Student: The target is a DUF302 domain-containing protein from unclassified Thermoplasmatales, and the binder is a 65-residue minibinder. Here are the starting sequences.

Target: MPDGLYYREFASPFEKVLEDVKSKLVDSGFTVFAVIDHRKAAASVGMDMFPATVIIFGNPAGGTNLMKESPTMAIDMPSRILVLGNGATKVFFNKMEYVKERHSPGEKSEIGSKFDLKVIGLLESLA
Starting binder: SRGAMGQYLRQGNEAKARRLYEQVKAVEALILASPDRDSPENRWLLRVAARMRADYEEYMRAKSR

Modelled complex:
Amino acid sequence: MPDGLYYREFASPFEKVLEDVKSKLVDSGFTVFAVIDHRKAAASVGMDMFPATVIIFGNPAGGTNLMKESPTMAIDMPSRILVLGNGATKVFFNKMEYVKERHSPGEKSEIGSKFDLKVIGLLESLA
Amino acid sequence: SRGAMGQYLRQGNEAKARRLYEQVKAVEALILASPDRDSPENRWLLRVAARMRADYEEYMRAKSR
């Protein structure tokens, strides 16, 4: 299991979990900037792929403050959730605590850590 | 528990569970020290933290029996 990823396995089918995650993020006040459907992208060049969708989302105020702490973090922002349907449906979240460590080793971010708990709390609230 | 803490512990991924536990405790302490700790969002975050912390601590007590 890769470092820096929160994950949770779900019994529900891929499409239901994907829609629940997107809805929960929007209902909680986040902006969804992009949805990257890797299976659809693979199909566009004639290749098969298991369901794998990345949701790119965030809050500009929080993101700006993190980038001012560590400017190179901009390359890894905004935040990302992966919904993966290779077997049981799994949701992964690329924690800001880990992204901060990549860009400023040994430094902690109160903003990033609190943001992580907010996202984790939303994902934990899913059935 | 169907949540992530329970899943990590049932899977034997104690390192991942411990990292999540430490993160949750750290954020809990930050919120409790904040002047806006009683805001609806912060009260909700404290409940999230408390649940995940309790799941880990319950597992550790049961393991040590």

How does the starting design sit?

Tutor: Its three helices lie across an edge strand of the target, residues Leu5 to Glu9, and a nearby target helix running from Glu110 to Glu124. Binder helix 1 follows the strand: the Tyr8 side chain hydrogen-bonds to the backbone of target Tyr7 and packs on that residue, while Gln7 reaches Arg8 and Glu9. Helix 2 places Lys16 by target Met1, Leu5 and Tyr7, and Val27 on Ser113, Lys114 and Leu117. Helix 3 adds Glu41, which forms a salt bridge with Lys118, and Trp44, Leu45 and Val48, which pack on the target helix. Every structure and verdict here is a prediction model's reading of the interface; none is a laboratory measurement.

Student: Take the first mutant: Lys16→Met, Asn42→His and Val48→Ile. What happens?

Tutor: The modelled interface deteriorates sharply, so the starting design remains the incumbent. Before the edits, Lys16 packs on target Met1 and Tyr7 and its side chain hydrogen-bonds to the backbone of Leu5; Asn42 hydrogen-bonds to Lys114; Val48 packs on Gly121. The mutant has no reliable modelled placement, so its new contacts can't be read. Methionine cannot replace lysine's charged hydrogen-bonding group, which may contribute, but the three edits can't be separated.

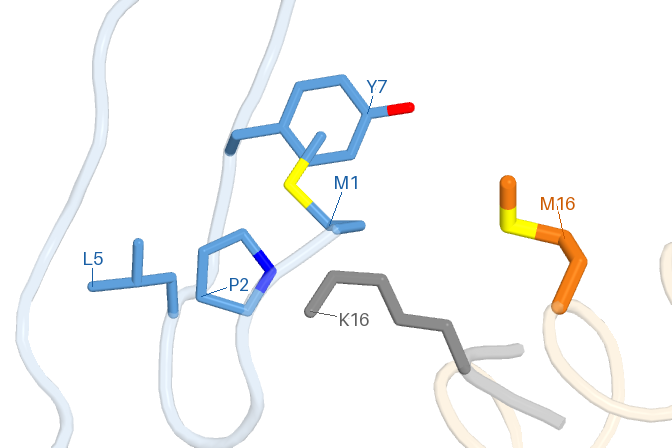
Lys16→Met beside target Met1, Pro2, Leu5 and Tyr7, with the old side chain in gray, the new one in orange and the target in blue, laid onto the earlier pose. Dashes in these pictures mark polar contacts in a single prediction; some don't hold up in repeat predictions, and the text doesn't count them.

Student: What about Gln7→Leu with Tyr8→Met on helix 1?

Tutor: The interface plainly deteriorates in the model, and the incumbent stays. Gln7 had packed on target Arg8 and Glu9 and bonded to Glu9's backbone; Leu7 packs on Tyr7 instead. Met8 keeps no lasting contact where Tyr8 had both packed and hydrogen-bonded. Two polar side chains give way to ones that cannot make those hydrogen bonds, a likely part of the loss.

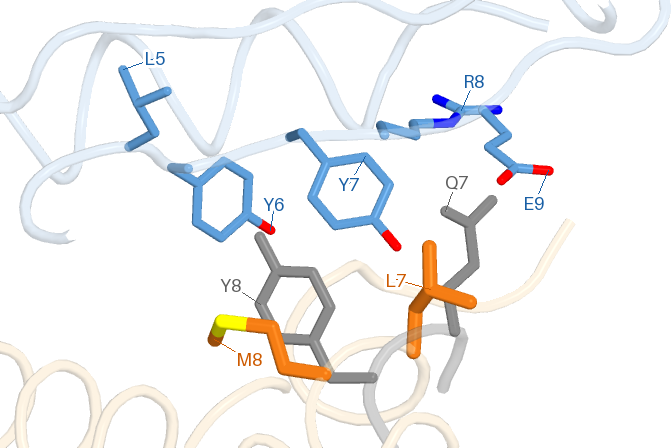
Gln7→Leu and Tyr8→Met beside target Leu5, Tyr6, Tyr7, Arg8 and Glu9.

Student: Next, Gly6→Glu on helix 1 and Met52→Leu on helix 3?

Tutor: This time the modelled interface improves, and both edits are carried forward in a new incumbent. The contacts don't explain why. Residue 6 has no steady target contact as glycine or as glutamate, and Leu52 still packs on Glu124 but gives up Met52's packing on Ile120. Elsewhere, the backbone of binder Ser1 gains a hydrogen bond to Arg8.

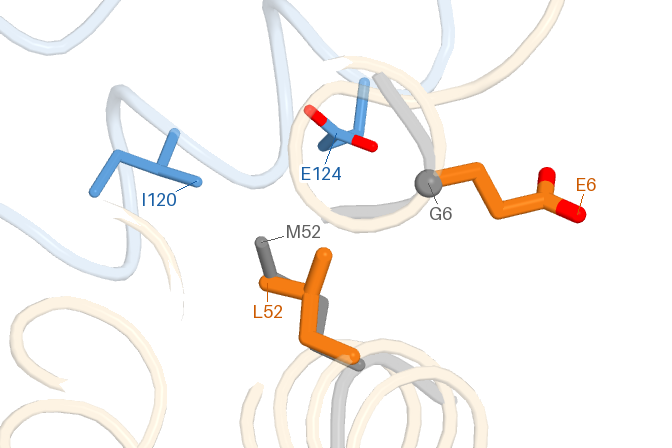
Gly6→Glu and Met52→Leu, with target Ile120 and Glu124.

Student: From there, how does Tyr8→Phe with Leu30→Glu do?

Tutor: Prediction turns strongly against it: the interface deteriorates by a large margin, and the incumbent holds. Phe8 still packs on target Tyr6 and Tyr7, but the hydrogen bond to Tyr7's backbone is gone, since phenylalanine has no hydroxyl. Glu30 still packs on Glu110, now with two negative charges close together. Either change could plausibly hurt; the pair doesn't say which matters more.

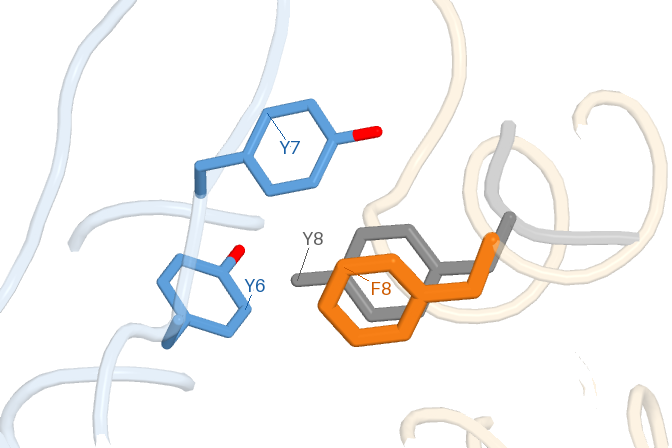
Tyr8→Phe beside target Tyr6 and Tyr7.

Student: And Gln7→His with Val27→Met?

Tutor: A steep deterioration in the modelled interface, so nothing is carried forward. In the incumbent, Gln7 holds Arg8 and Glu9, and Val27 packs on Ser113, Lys114 and Leu117. Neither replacement can be placed dependably, so the contacts leave the cause open. Methionine is longer than valine and may fit less easily there.

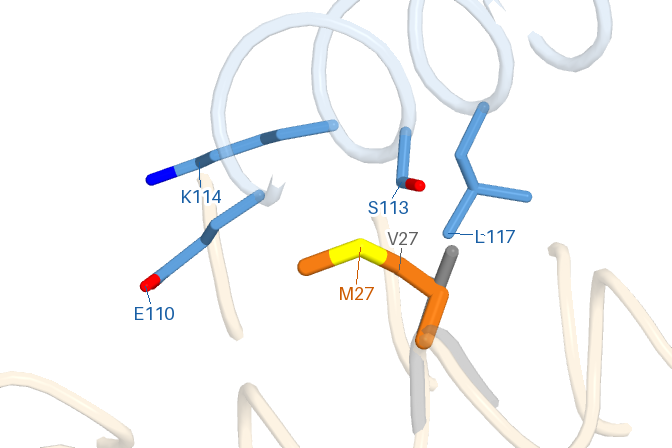
Val27→Met near target Glu110, Ser113, Lys114 and Leu117.

Student: Suppose Tyr8→Phe is paired with Leu20→Phe instead?

Tutor: Again the modelled interface deteriorates greatly, leaving the incumbent in place. Phe20 does gain packing on target Ile120, which Leu20 only grazed. Phe8, however, loses Tyr8's packing and hydrogen bond at Tyr7 and only skims Met1 and Leu5. Lys16 also loses its contacts with Leu5 and Tyr7. The added aromatic bulk on helix 2 evidently doesn't make up for the disturbance along the strand.

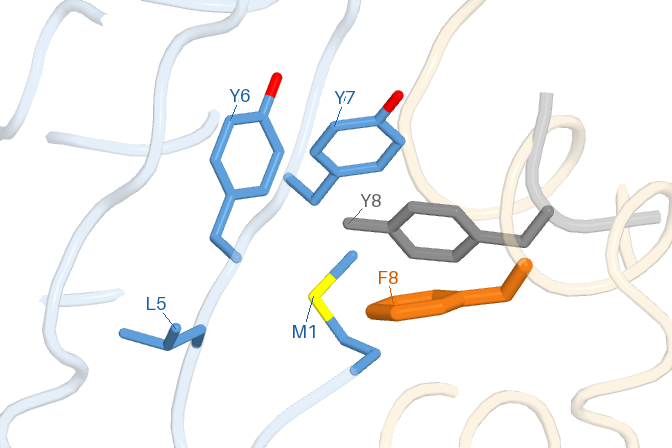
Tyr8→Phe beside target Met1, Leu5, Tyr6 and Tyr7.

Student: Now Tyr8→Val, Val48→Pro and Leu52→Met together?

Tutor: The interface is predicted to deteriorate severely, and the incumbent survives. Tyr8 had its usual two contacts with Tyr7, Val48 packed on Leu117 and Gly121, and Leu52 packed on Glu124. No trustworthy arrangement emerges for the replacements. Proline generally disrupts a helix, so Pro48 is a reasonable suspect, though not an isolated one.

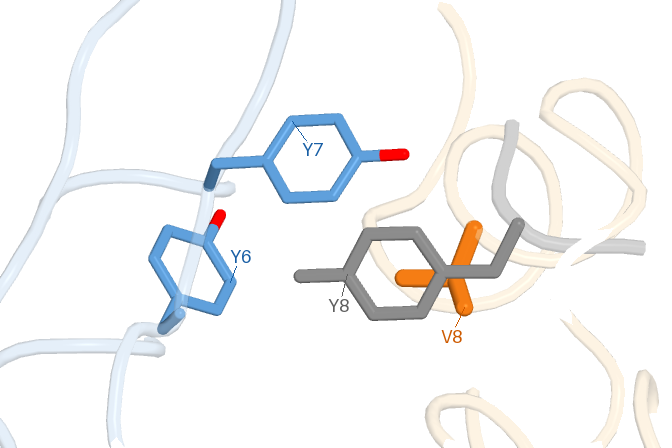
Tyr8→Val beside target Tyr6 and Tyr7, laid onto the earlier pose.

Student: Does Tyr8→Val fare differently alongside Asn42→Gln?

Tutor: No, the modelled interface still deteriorates heavily, and the incumbent is unchanged. Valine is smaller than tyrosine and has no group to hydrogen-bond to Tyr7's backbone. Gln42 keeps the amide of Asn42, which bonds to Lys114, but on a longer side chain. With the mutant's pose unresolved, the blame can't be divided.

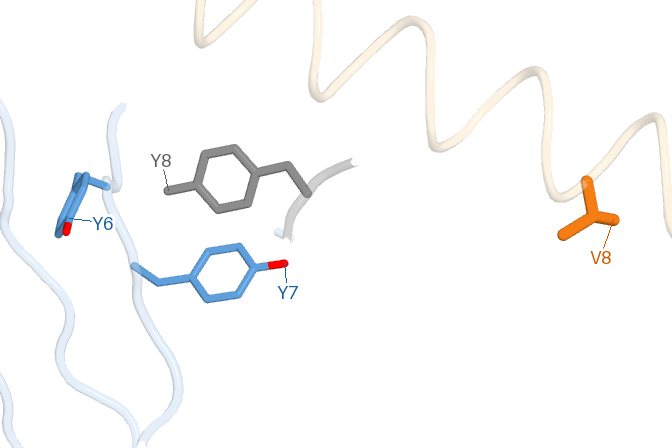
Tyr8→Val in this second pairing, with target Tyr6 and Tyr7, laid onto the earlier pose.

Student: Try Arg2→Met, Gln7→Glu and Val48→Asp.

Tutor: That mutant's interface deteriorates badly in the model, so the incumbent continues. Arg2 contributes a backbone hydrogen bond to Arg8, Gln7 sits on Arg8 and Glu9, and Val48 packs on Leu117 and Gly121. The new contacts are unresolved. Asp48 would put a charge where a greasy side chain had packed, and Glu7 would bring a negative charge near Glu9; both are plausible costs.

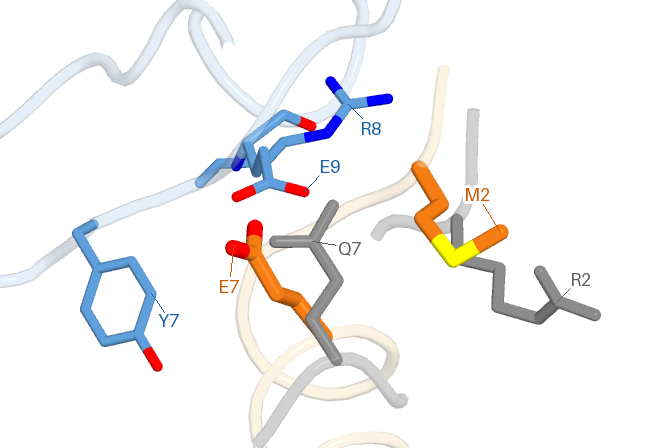
Arg2→Met and Gln7→Glu near target Tyr7, Arg8 and Glu9, laid onto the earlier pose.

Student: How about Tyr8→Phe, Lys16→Val and Arg19→Glu?

Tutor: Here too the modelled interface deteriorates by a wide margin, and the incumbent remains. Phe8 packs on Tyr6 and Tyr7 without the hydrogen bond. Val16 keeps only the packing on Met1, losing Tyr7 and the bond to Leu5's backbone. Residue 19 makes only slight contact either way. The shared theme is lost polar contact with the strand, probably a factor.

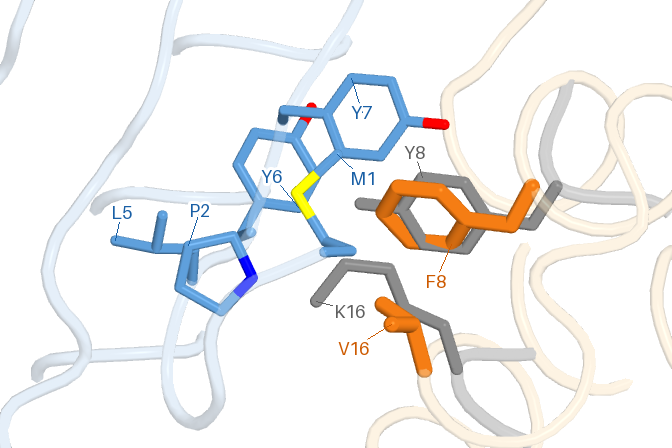
Tyr8→Phe and Lys16→Val beside target Met1, Pro2, Leu5, Tyr6 and Tyr7.

Student: Then Gly3→Arg, Val27→Gln and Glu41→Leu?

Tutor: The prediction is a marked deterioration of the interface; the incumbent stands. Gly3 only brushes Arg8 and Glu124, Val27 packs on the target helix, and Glu41 pairs with Lys118. The mutant's own contacts are too uncertain to read. Leucine cannot form Glu41's salt bridge, which may account for some of the drop.

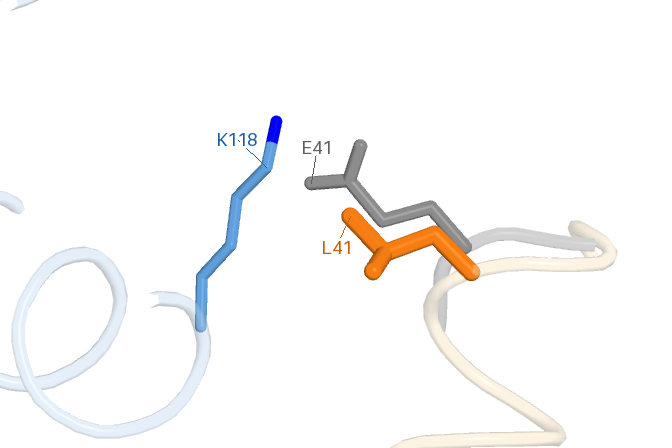
Glu41→Leu beside target Lys118, laid onto the earlier pose.

Student: What of Ala4→Arg, Tyr8→Lys and Leu52→Met?

Tutor: Once more the modelled interface deteriorates profoundly, with no change of incumbent. Ala4 packs on target Tyr6 while its backbone hydrogen-bonds to Glu124, so the site holds a very small side chain. Arginine is far bulkier and may crowd it. Lys8 also removes Tyr8's aromatic ring, but the model settles on no clear placement to test either idea.

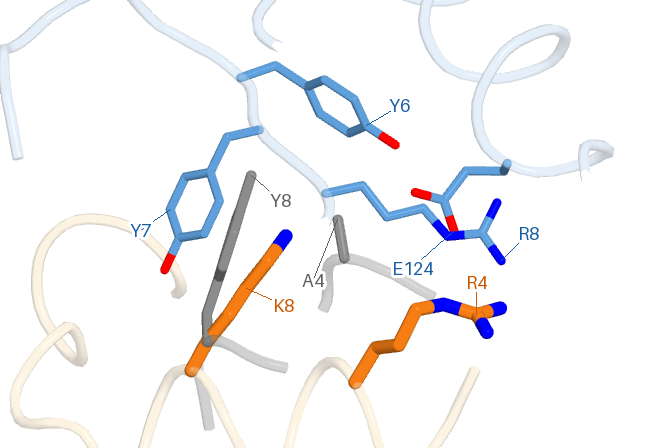
Ala4→Arg and Tyr8→Lys near target Tyr6, Tyr7, Arg8 and Glu124, laid onto the earlier pose.

Student: Next come Arg2→Pro in the leading loop and Gln23→Leu on helix 2.

Tutor: The modelled interface improves, and this mutant becomes the incumbent with both edits. Pro2 keeps the backbone hydrogen bond to Arg8. Leu23 gives up Gln23's hydrogen bonds to Lys95 and Asp116 and packs on Ser113 and Asp116 instead. Ser1 gains hydrogen bonds to the backbone of Ala127. Those may help, though which edit deserves the credit is unknown.

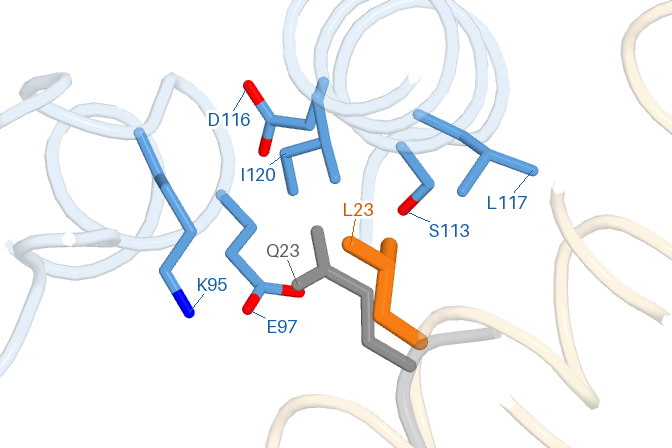
Gln23→Leu beside target Lys95, Glu97, Ser113, Asp116, Leu117 and Ile120.

Student: On that background, Ile31→Gln with Glu41→Asp?

Tutor: The interface deteriorates in the model, plainly though not drastically, and the incumbent is kept. Gln31 gains packing on Lys114, but Asp41 loses both the packing and the salt bridge that Glu41 had with Lys118. Aspartate carries the same charge on a shorter side chain, so reach is the likely problem. Asn42 and Leu45 also lose their contacts with Lys114.

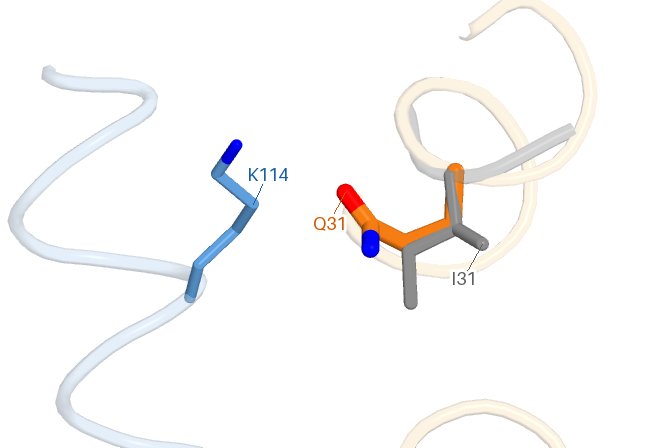
Ile31→Gln beside target Lys114.

Student: And Asn13→Asp, Val24→Ala and Ala26→Arg?

Tutor: With these, the modelled interface improves, and all three edits join the incumbent. Arg26 forms a salt bridge with Glu97 where Ala26 touched nothing, an attractive pairing of opposite charges that may explain part of the gain. Asp13 and Ala24 have little or no contact. Leu20 now packs on Ile120, while Leu45 loses Lys114 and Leu52 loses Glu124.

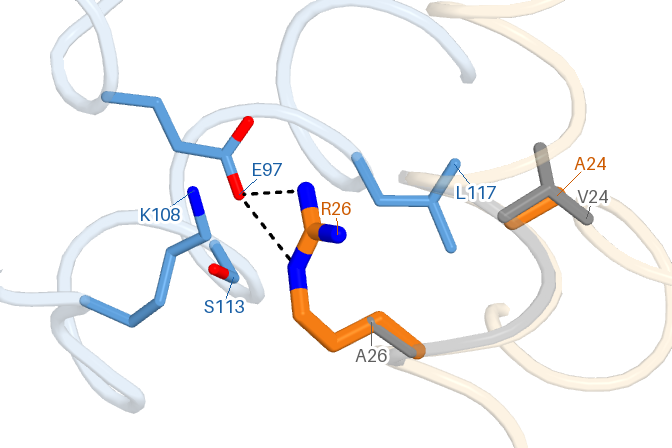
Val24→Ala and Ala26→Arg near target Glu97, Lys108, Ser113 and Leu117.

Student: What do Gly3→Leu, Asn42→Asp and Leu45→Ser do to it?

Tutor: They make the modelled interface deteriorate greatly, so they are dropped. Two contacts look favorable: Leu3 packs on Glu124, and Asp42 forms a salt bridge with Lys114. But Ser45 merely grazes Leu117, where Leu45 had packed on Leu117 and Lys118. Losing that greasy surface is a plausible cause, not an isolated one.

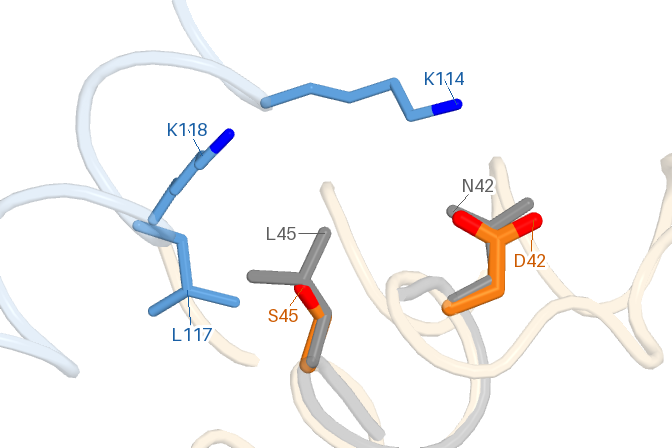
Asn42→Asp and Leu45→Ser beside target Lys114, Leu117 and Lys118.

Student: So which design comes out best, and what does this target want?

Tutor: The best is the incumbent carrying Arg2→Pro, Gly6→Glu, Asn13→Asp, Gln23→Leu, Val24→Ala, Ala26→Arg and Met52→Leu. Its modelled interface is far better than the starting design's.

Final binder: SPGAMEQYLRQGDEAKARRLYELAKRVEALILASPDRDSPENRWLLRVAARLRADYEEYMRAKSR

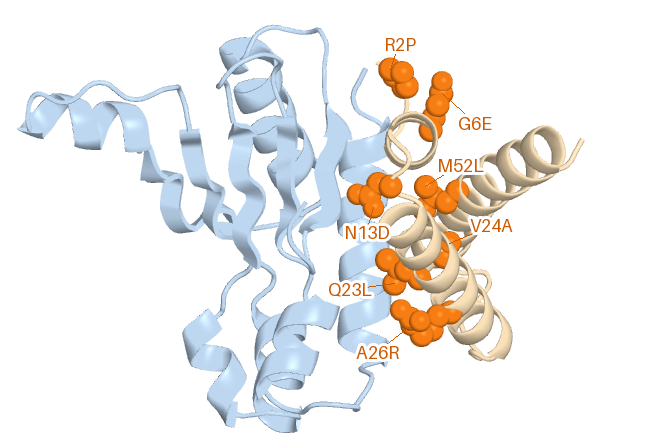
The whole final complex, with the target in pale blue, the binder in pale orange and the side chains that differ from the start as orange spheres.

Student: What should I carry into a new design?

Tutor: Along the target strand, the predictions favor keeping Tyr8, which offers both an aromatic ring and a hydroxyl: phenylalanine, valine, methionine and lysine all appear only in mutants that deteriorate. Gln7 and Lys16 likewise look best as they are, polar and able to reach the strand's backbone, and Ala4 suits a small side chain.

Against the target helix, favor compact greasy residues at Val27, Leu45 and Val48, and avoid charge or proline at 48. Keep Glu41 long and negative for Lys118, and Asn42 near Lys114; even a salt bridge from Asp42 doesn't rescue its mutant. Leu23 and Arg26, the latter facing Glu97, both arrive with improvements. Avoid placing a negative charge at position 30, close to Glu110.

Most of these edits are tested in groups, so treat each position as a predicted preference rather than a proven rule.